Mutations in a minibinder against an Alphaproteobacteria dehydratase

The target is a dehydratase from Alphaproteobacteria: MAQWLEDIELGNRIDLGPWVMDEAEMIAFARKYDPQPLHIDPAAAALSPHGGVIASGWFIVACWMRAMIRQRMEQTAKYEKPESDSAGNGPKPQNGPSPGFLDMQWPTPVRPGDILTFTATTAEKILMKSRPQWGIIRSANEGFNQKGEQVLRFTGQGMVMRRPQ

The starting minibinder is: GLEDLPPKERALQLFARLMQDIFNYLASQLPPEELTDEIRMFIANLLHSFVMAKAIQLFGDKAEDYEVRAFWEDGKVVVRVRRRDS

Predicted structure:
Amino acid sequence: MAQWLEDIELGNRIDLGPWVMDEAEMIAFARKYDPQPLHIDPAAAALSPHGGVIASGWFIVACWMRAMIRQRMEQTAKYEKPESDSAGNGPKPQNGPSPGFLDMQWPTPVRPGDILTFTATTAEKILMKSRPQWGIIRSANEGFNQKGEQVLRFTGQGMVMRRPQ
Amino acid sequence: GLEDLPPKERALQLFARLMQDIFNYLASQLPPEELTDEIRMFIANLLHSFVMAKAIQLFGDKAEDYEVRAFWEDGKVVVRVRRRDS
Repeated sequence: MAQWLEDIELGNRIDLGPWVMDEAEMIAFARKYDPQPLHIDPAAAALSPHGGVIASGWFIVACWMRAMIRQRMEQTAKYEKPESDSAGNGPKPQNGPSPGFLDMQWPTPVRPGDILTFTATTAEKILMKSRPQWGIIRSANEGFNQKGEQVLRFTGQGMVMRRPQ
Repeated sequence: GLEDLPPKERALQLFARLMQDIFNYLASQLPPEELTDEIRMFIANLLHSFVMAKAIQLFGDKAEDYEVRAFWEDGKVVVRVRRRDS
């Protein structure tokens, strides 16, 4: 799955989904990991400004993770490892450790029955002056409901090796 | 224990525990055959990045005082946060 920094194209986009938001799954997750009345108690949630149960923000992130794992599995199946490194023409591209993510937000609540899709778009390549063999890829990660409203947004980051000269 | 830690350090440890539990829940939904070394590495790196983001949120520049490691042990993904020796 690794690519040289130079081979990654700005604006390259991955589309994932759809995923239907099941009320029982939303509540079961929240009971374990985010047990606020808004997420677990339909009667209490009905009295809230939302008028009903909404998904935990962490459930939305879990759905995004599930989508990304499936995408990674599809890429792995499609791009098998070379049988011999000596068949390659020198060094291979490598990914480095992630410096984290930025600005995670949940702009619109997610309700039972919503249908989510996610996108990841390569937004930035940043050269590291102190480590010139590496760069940082920033990706705009977004999730949307069936009305096109944004339900998840954050910037993902990854370190990517530059092609040796 | 956790109750003896400064508030921000306790918050980071609790967040790391929560992310670890969520990631193991997600991994448990995969057939074992699909949990390849590449997918394991992806999951561990992602877990690490969530905990690092929290550390940066809590500590800013001082987040570098903490070591975050994520790895697989006994079929489970683990994240550990330790203050570096000064």

All structures and mutation effects described here are inferred from computational predictions, and none has been measured.

The first variant is E34Q, at a binder loop glutamate that rests against the target's M73. Here's my read on E34Q: probably no real difference in predicted affinity. Glutamine keeps the same contact, which suggests that the negative charge matters little here. The starting sequence remains the working design.

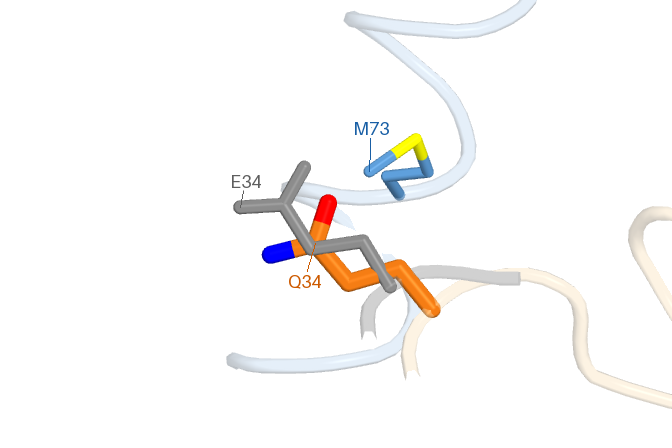
E34Q beside target M73, with the old side chain in gray, the new one in orange and the target residue in blue. Throughout, dashed lines are the polar contacts of just the one model drawn; a bond that most other predictions lack is treated as absent in the text.

M19E changes a methionine in the binder's first helix that lies against target W58. Once M19E is in the sequence, affinity is predicted to be lower, so methionine stays. Glutamate hardly reaches the tryptophan, and its charged tip is probably a poor substitute for a greasy side chain beside that ring.

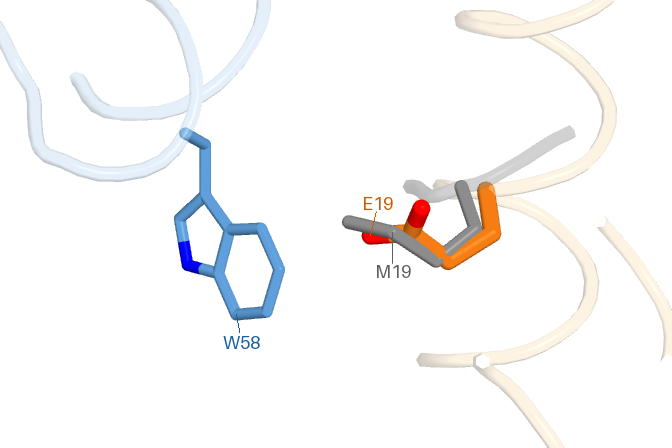
M19E beside target W58.

E34N returns to the loop glutamate that touches target M73. The modelled complex with the E34N variant holds together about as tightly as the working design's, and the mutation is not kept. Asparagine still meets M73, while binder H48 picks up target P97 to no evident benefit. Position 34 seems to tolerate a shorter side chain as well as a neutral one.

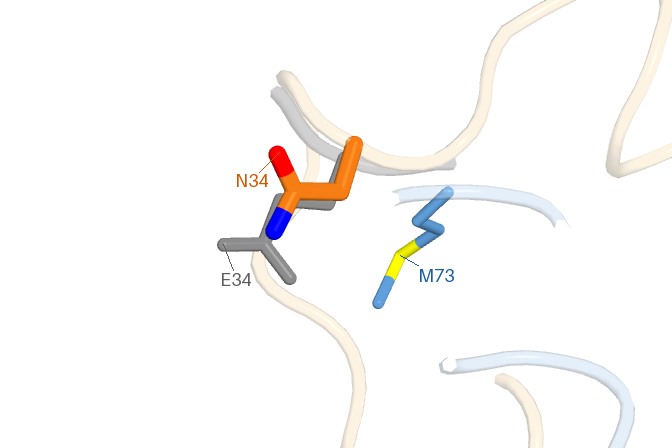
E34N beside target M73.

V78R replaces a valine on the binder's second strand that has no consistent contact with the target. Here is the call for V78R: predicted binding is flat. Arginine finds no lasting partner either, presumably because the position lies away from the interface. Valine stays.

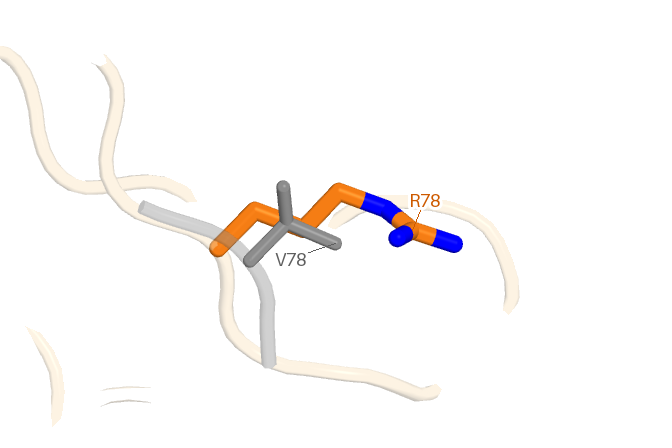
V78R, with no target residue near enough to be drawn.

I39F alters an isoleucine in the binder's second helix that sits against target R72 and M73. I39F in the binder is expected to lower affinity sharply, and it is dropped. The variant cannot be placed on the target with confidence, so there are no new contacts to interpret. One guess is that the ring is too bulky for the space isoleucine fills.

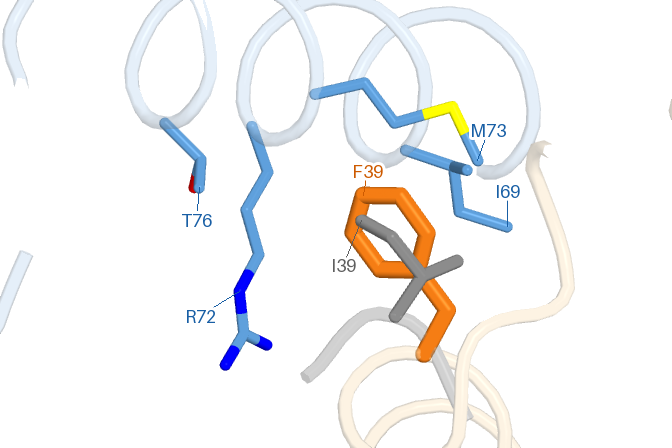
I39F with target I69, R72, M73 and T76.

F50S changes a second-helix phenylalanine nestled among target W58, V61, W64, M65, F101 and M104. My read on F50S is a probable loss in predicted affinity, so F50 stays. Serine only grazes F101, and binder A53 loses its contact with that residue, although binder L46 gains target M65. A small polar group likely leaves this hydrophobic pocket unfilled.

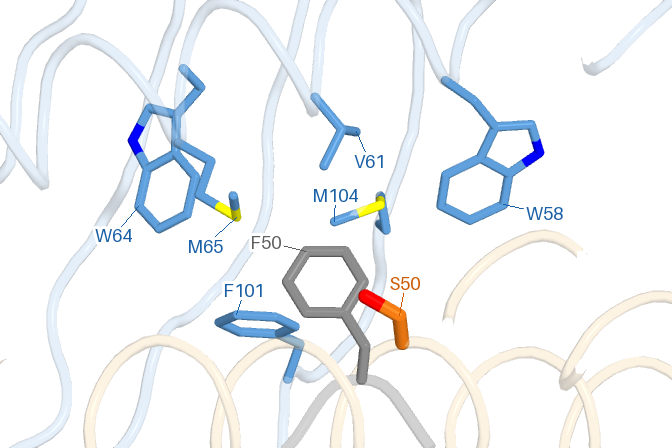
F50S with target W58, V61, W64, M65, F101 and M104.

L30F swaps a binder loop leucine that leans on target I69 and M73. With L30F in the sequence, affinity is predicted to be much higher. Phenylalanine keeps both partners and also reaches target R66 and R70, while binder Y25 settles against target F29. The broader ring probably covers more of the target helix, including the nonpolar stems of the arginines. L30F joins the working design.

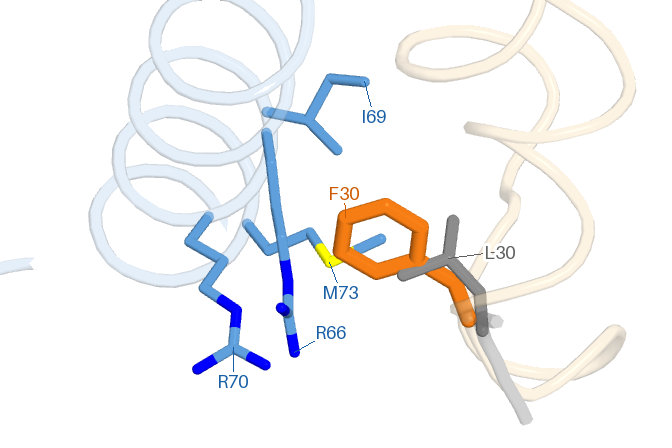
L30F with target R66, I69, R70 and M73.

F15H replaces a first-helix phenylalanine that touches target W58. The F15H variant is modelled to bind about as tightly as the working design, which keeps F15. Histidine also lies against W58, so a smaller, more polar ring appears sufficient here.

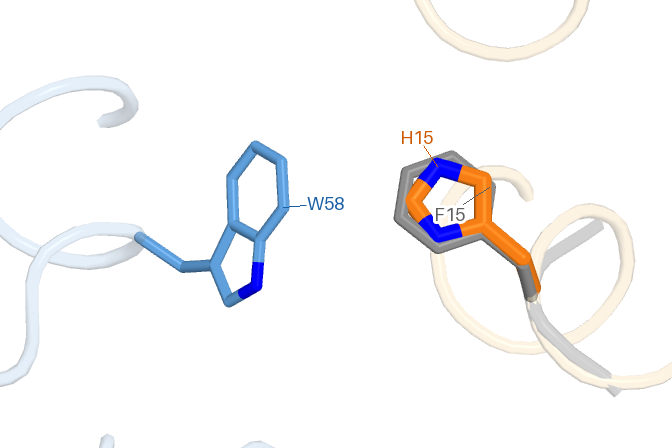
F15H beside target W58.

F50V revisits the phenylalanine in the target pocket lined by W58, V61, W64, M65, F101 and M104. The call for F50V is that predicted binding is down, and it is set aside. Valine retains only W58 and F101, and a new contact between binder S49 and target F101 does not compensate. Being hydrophobic seems insufficient without the reach to fill the pocket.

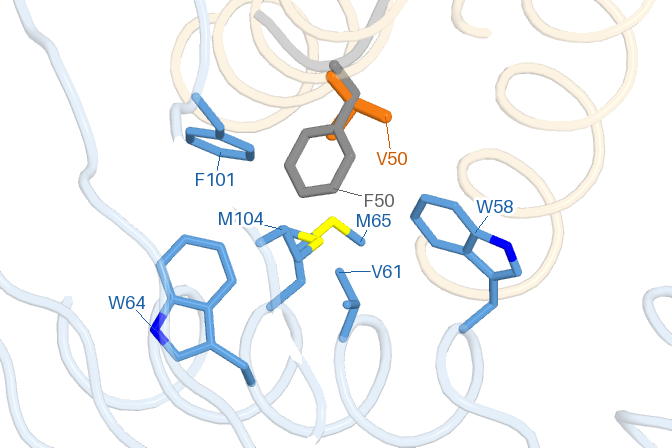
F50V with target W58, V61, W64, M65, F101 and M104.

E38D shortens a second-helix glutamate that, in the working design, hydrogen-bonds to the backbone of target M1. E38D is expected to leave affinity essentially intact, and it is not carried forward. Aspartate instead forms a salt bridge with target R72 and a hydrogen bond to target T76. Exchanging one polar arrangement for another may simply be an even trade.

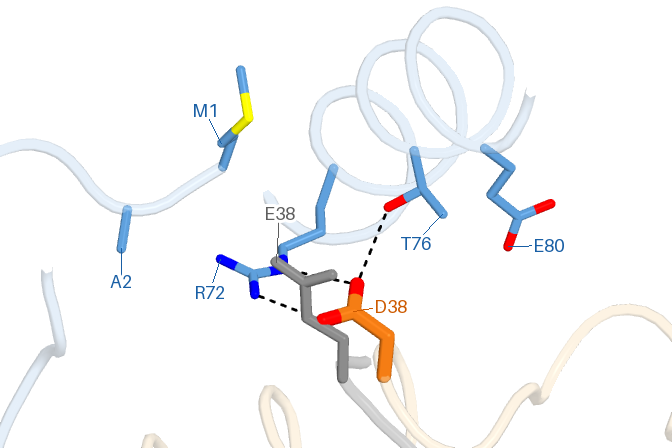
E38D with target M1, A2, R72, T76 and E80.

L18V changes a first-helix leucine that rests on target Y33. Here's my read on L18V: probably a loss in computed affinity. Valine only brushes the tyrosine, so the longer reach of leucine likely matters, and valine's weaker preference for helices may add to the cost. Leucine stays.

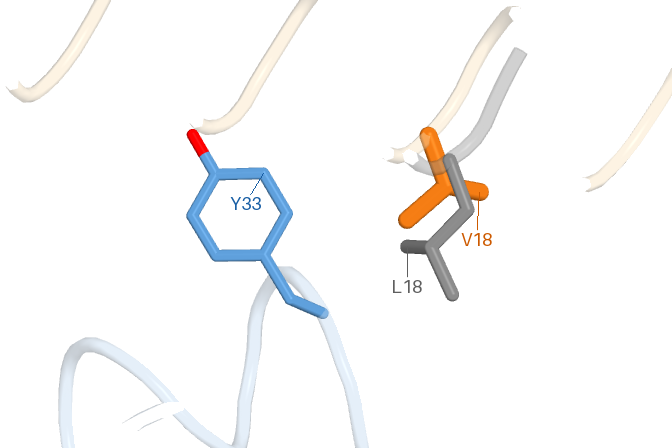
L18V beside target Y33.

I22F, one turn along, replaces an isoleucine that meets target F29, Y33 and W58. Once I22F is in place, affinity is predicted to be far lower, so isoleucine is retained. The ring keeps F29 and Y33 but trades W58 for target A62. Elsewhere, binder Y25 loses target F29, and binder F50 loses target W64 and M65. The extra bulk appears to push neighbouring parts of the interface out of position.

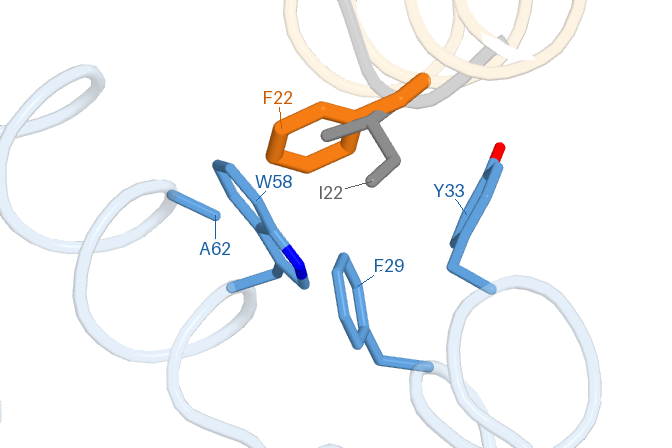
I22F with target F29, Y33, W58 and A62.

F50Y adds a hydroxyl to the ring surrounded by target W58, V61, W64, M65, F101 and M104. The complex with the F50Y variant is predicted to be much weaker than the working design's, and the mutation is dropped. Tyrosine keeps all those partners except W64, and binder S49 gains target S98, so the contacts alone hardly explain so large a loss. Plausibly the hydroxyl is buried without a hydrogen-bonding partner, which is costly in a nonpolar pocket.

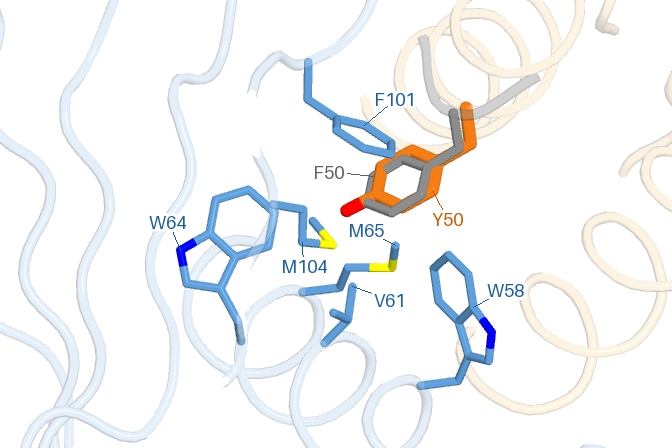
F50Y with target W58, V61, W64, M65, F101 and M104.

S49G removes the side chain of a second-helix serine that only skims target S98, G100 and F101. Here is the call for S49G: predicted binding is up. Glycine itself touches those residues just as lightly, but binder N45 now lies against target G96 and P97 and hydrogen-bonds to the G96 backbone, while binder E34 loses target M73. Glycine usually destabilizes a helix, yet here it may let the target loop come closer. S49G joins L30F in the working design.

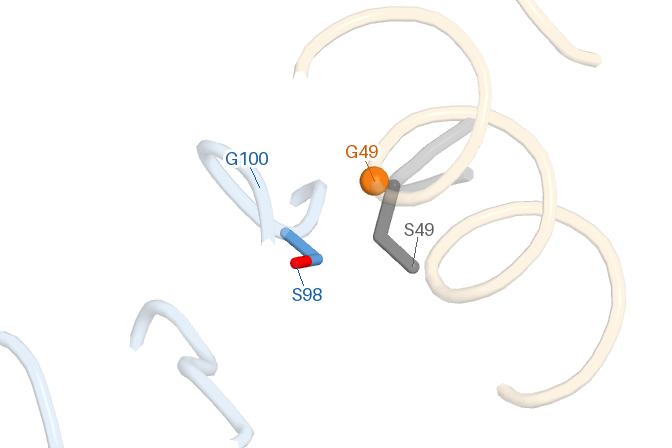
S49G with target S98 and G100.

L26V changes a first-helix leucine that contacts target M65, R66 and I69. L26V in the binder is expected to raise affinity, and it is kept. Valine holds M65 and R66 and exchanges I69 for target A62. Binder E34 regains target M73, while binder F50 and M52 lose target M65 and P99, respectively. These mixed changes give no clear explanation, though a compact side chain may seat more easily against the target helix.

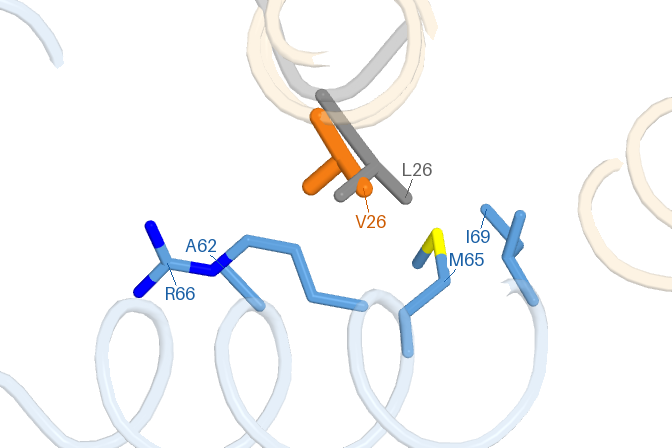
L26V with target A62, M65, R66 and I69.

The best design overall is L26V+L30F+S49G, which has a confidently modelled interface and is predicted to bind much more tightly than the start: GLEDLPPKERALQLFARLMQDIFNYVASQFPPEELTDEIRMFIANLLHGFVMAKAIQLFGDKAEDYEVRAFWEDGKVVVRVRRRDS

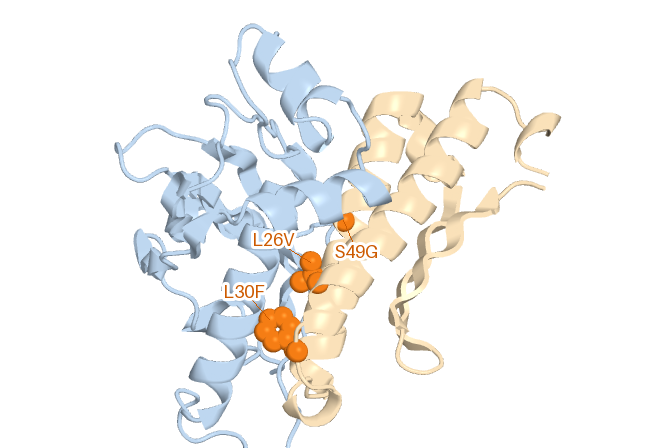
The final complex, with the target in pale blue, the binder in pale orange and the L26V+L30F+S49G positions as orange spheres.

For this target, the predictions favor a largely hydrophobic binder face with closely matched side chain sizes. Binder position 50 prefers phenylalanine in the pocket around target W58, W64 and F101. Binder L18, M19 and I22 supply nonpolar contact with the target's aromatic F29, Y33 and W58, and binder I39 fits against target R72 and M73. Along the target helix from A62 to M73, the favored pairing is a compact valine at binder position 26 and a broad phenylalanine at 30. Glycine is favored at binder position 49, facing the target loop around S98.

The predictions argue against phenylalanine at binder positions 22 and 39, a shorter branched residue at 18, a negative charge at 19, and a small or hydroxyl-bearing side chain at 50. Binder positions 15, 34, 38 and 78 tolerate the substitutions tried, with no predicted gain. The same swap can help at one site and hurt at another, as leucine to valine does at 26 and 18, so side chain size is best chosen position by position.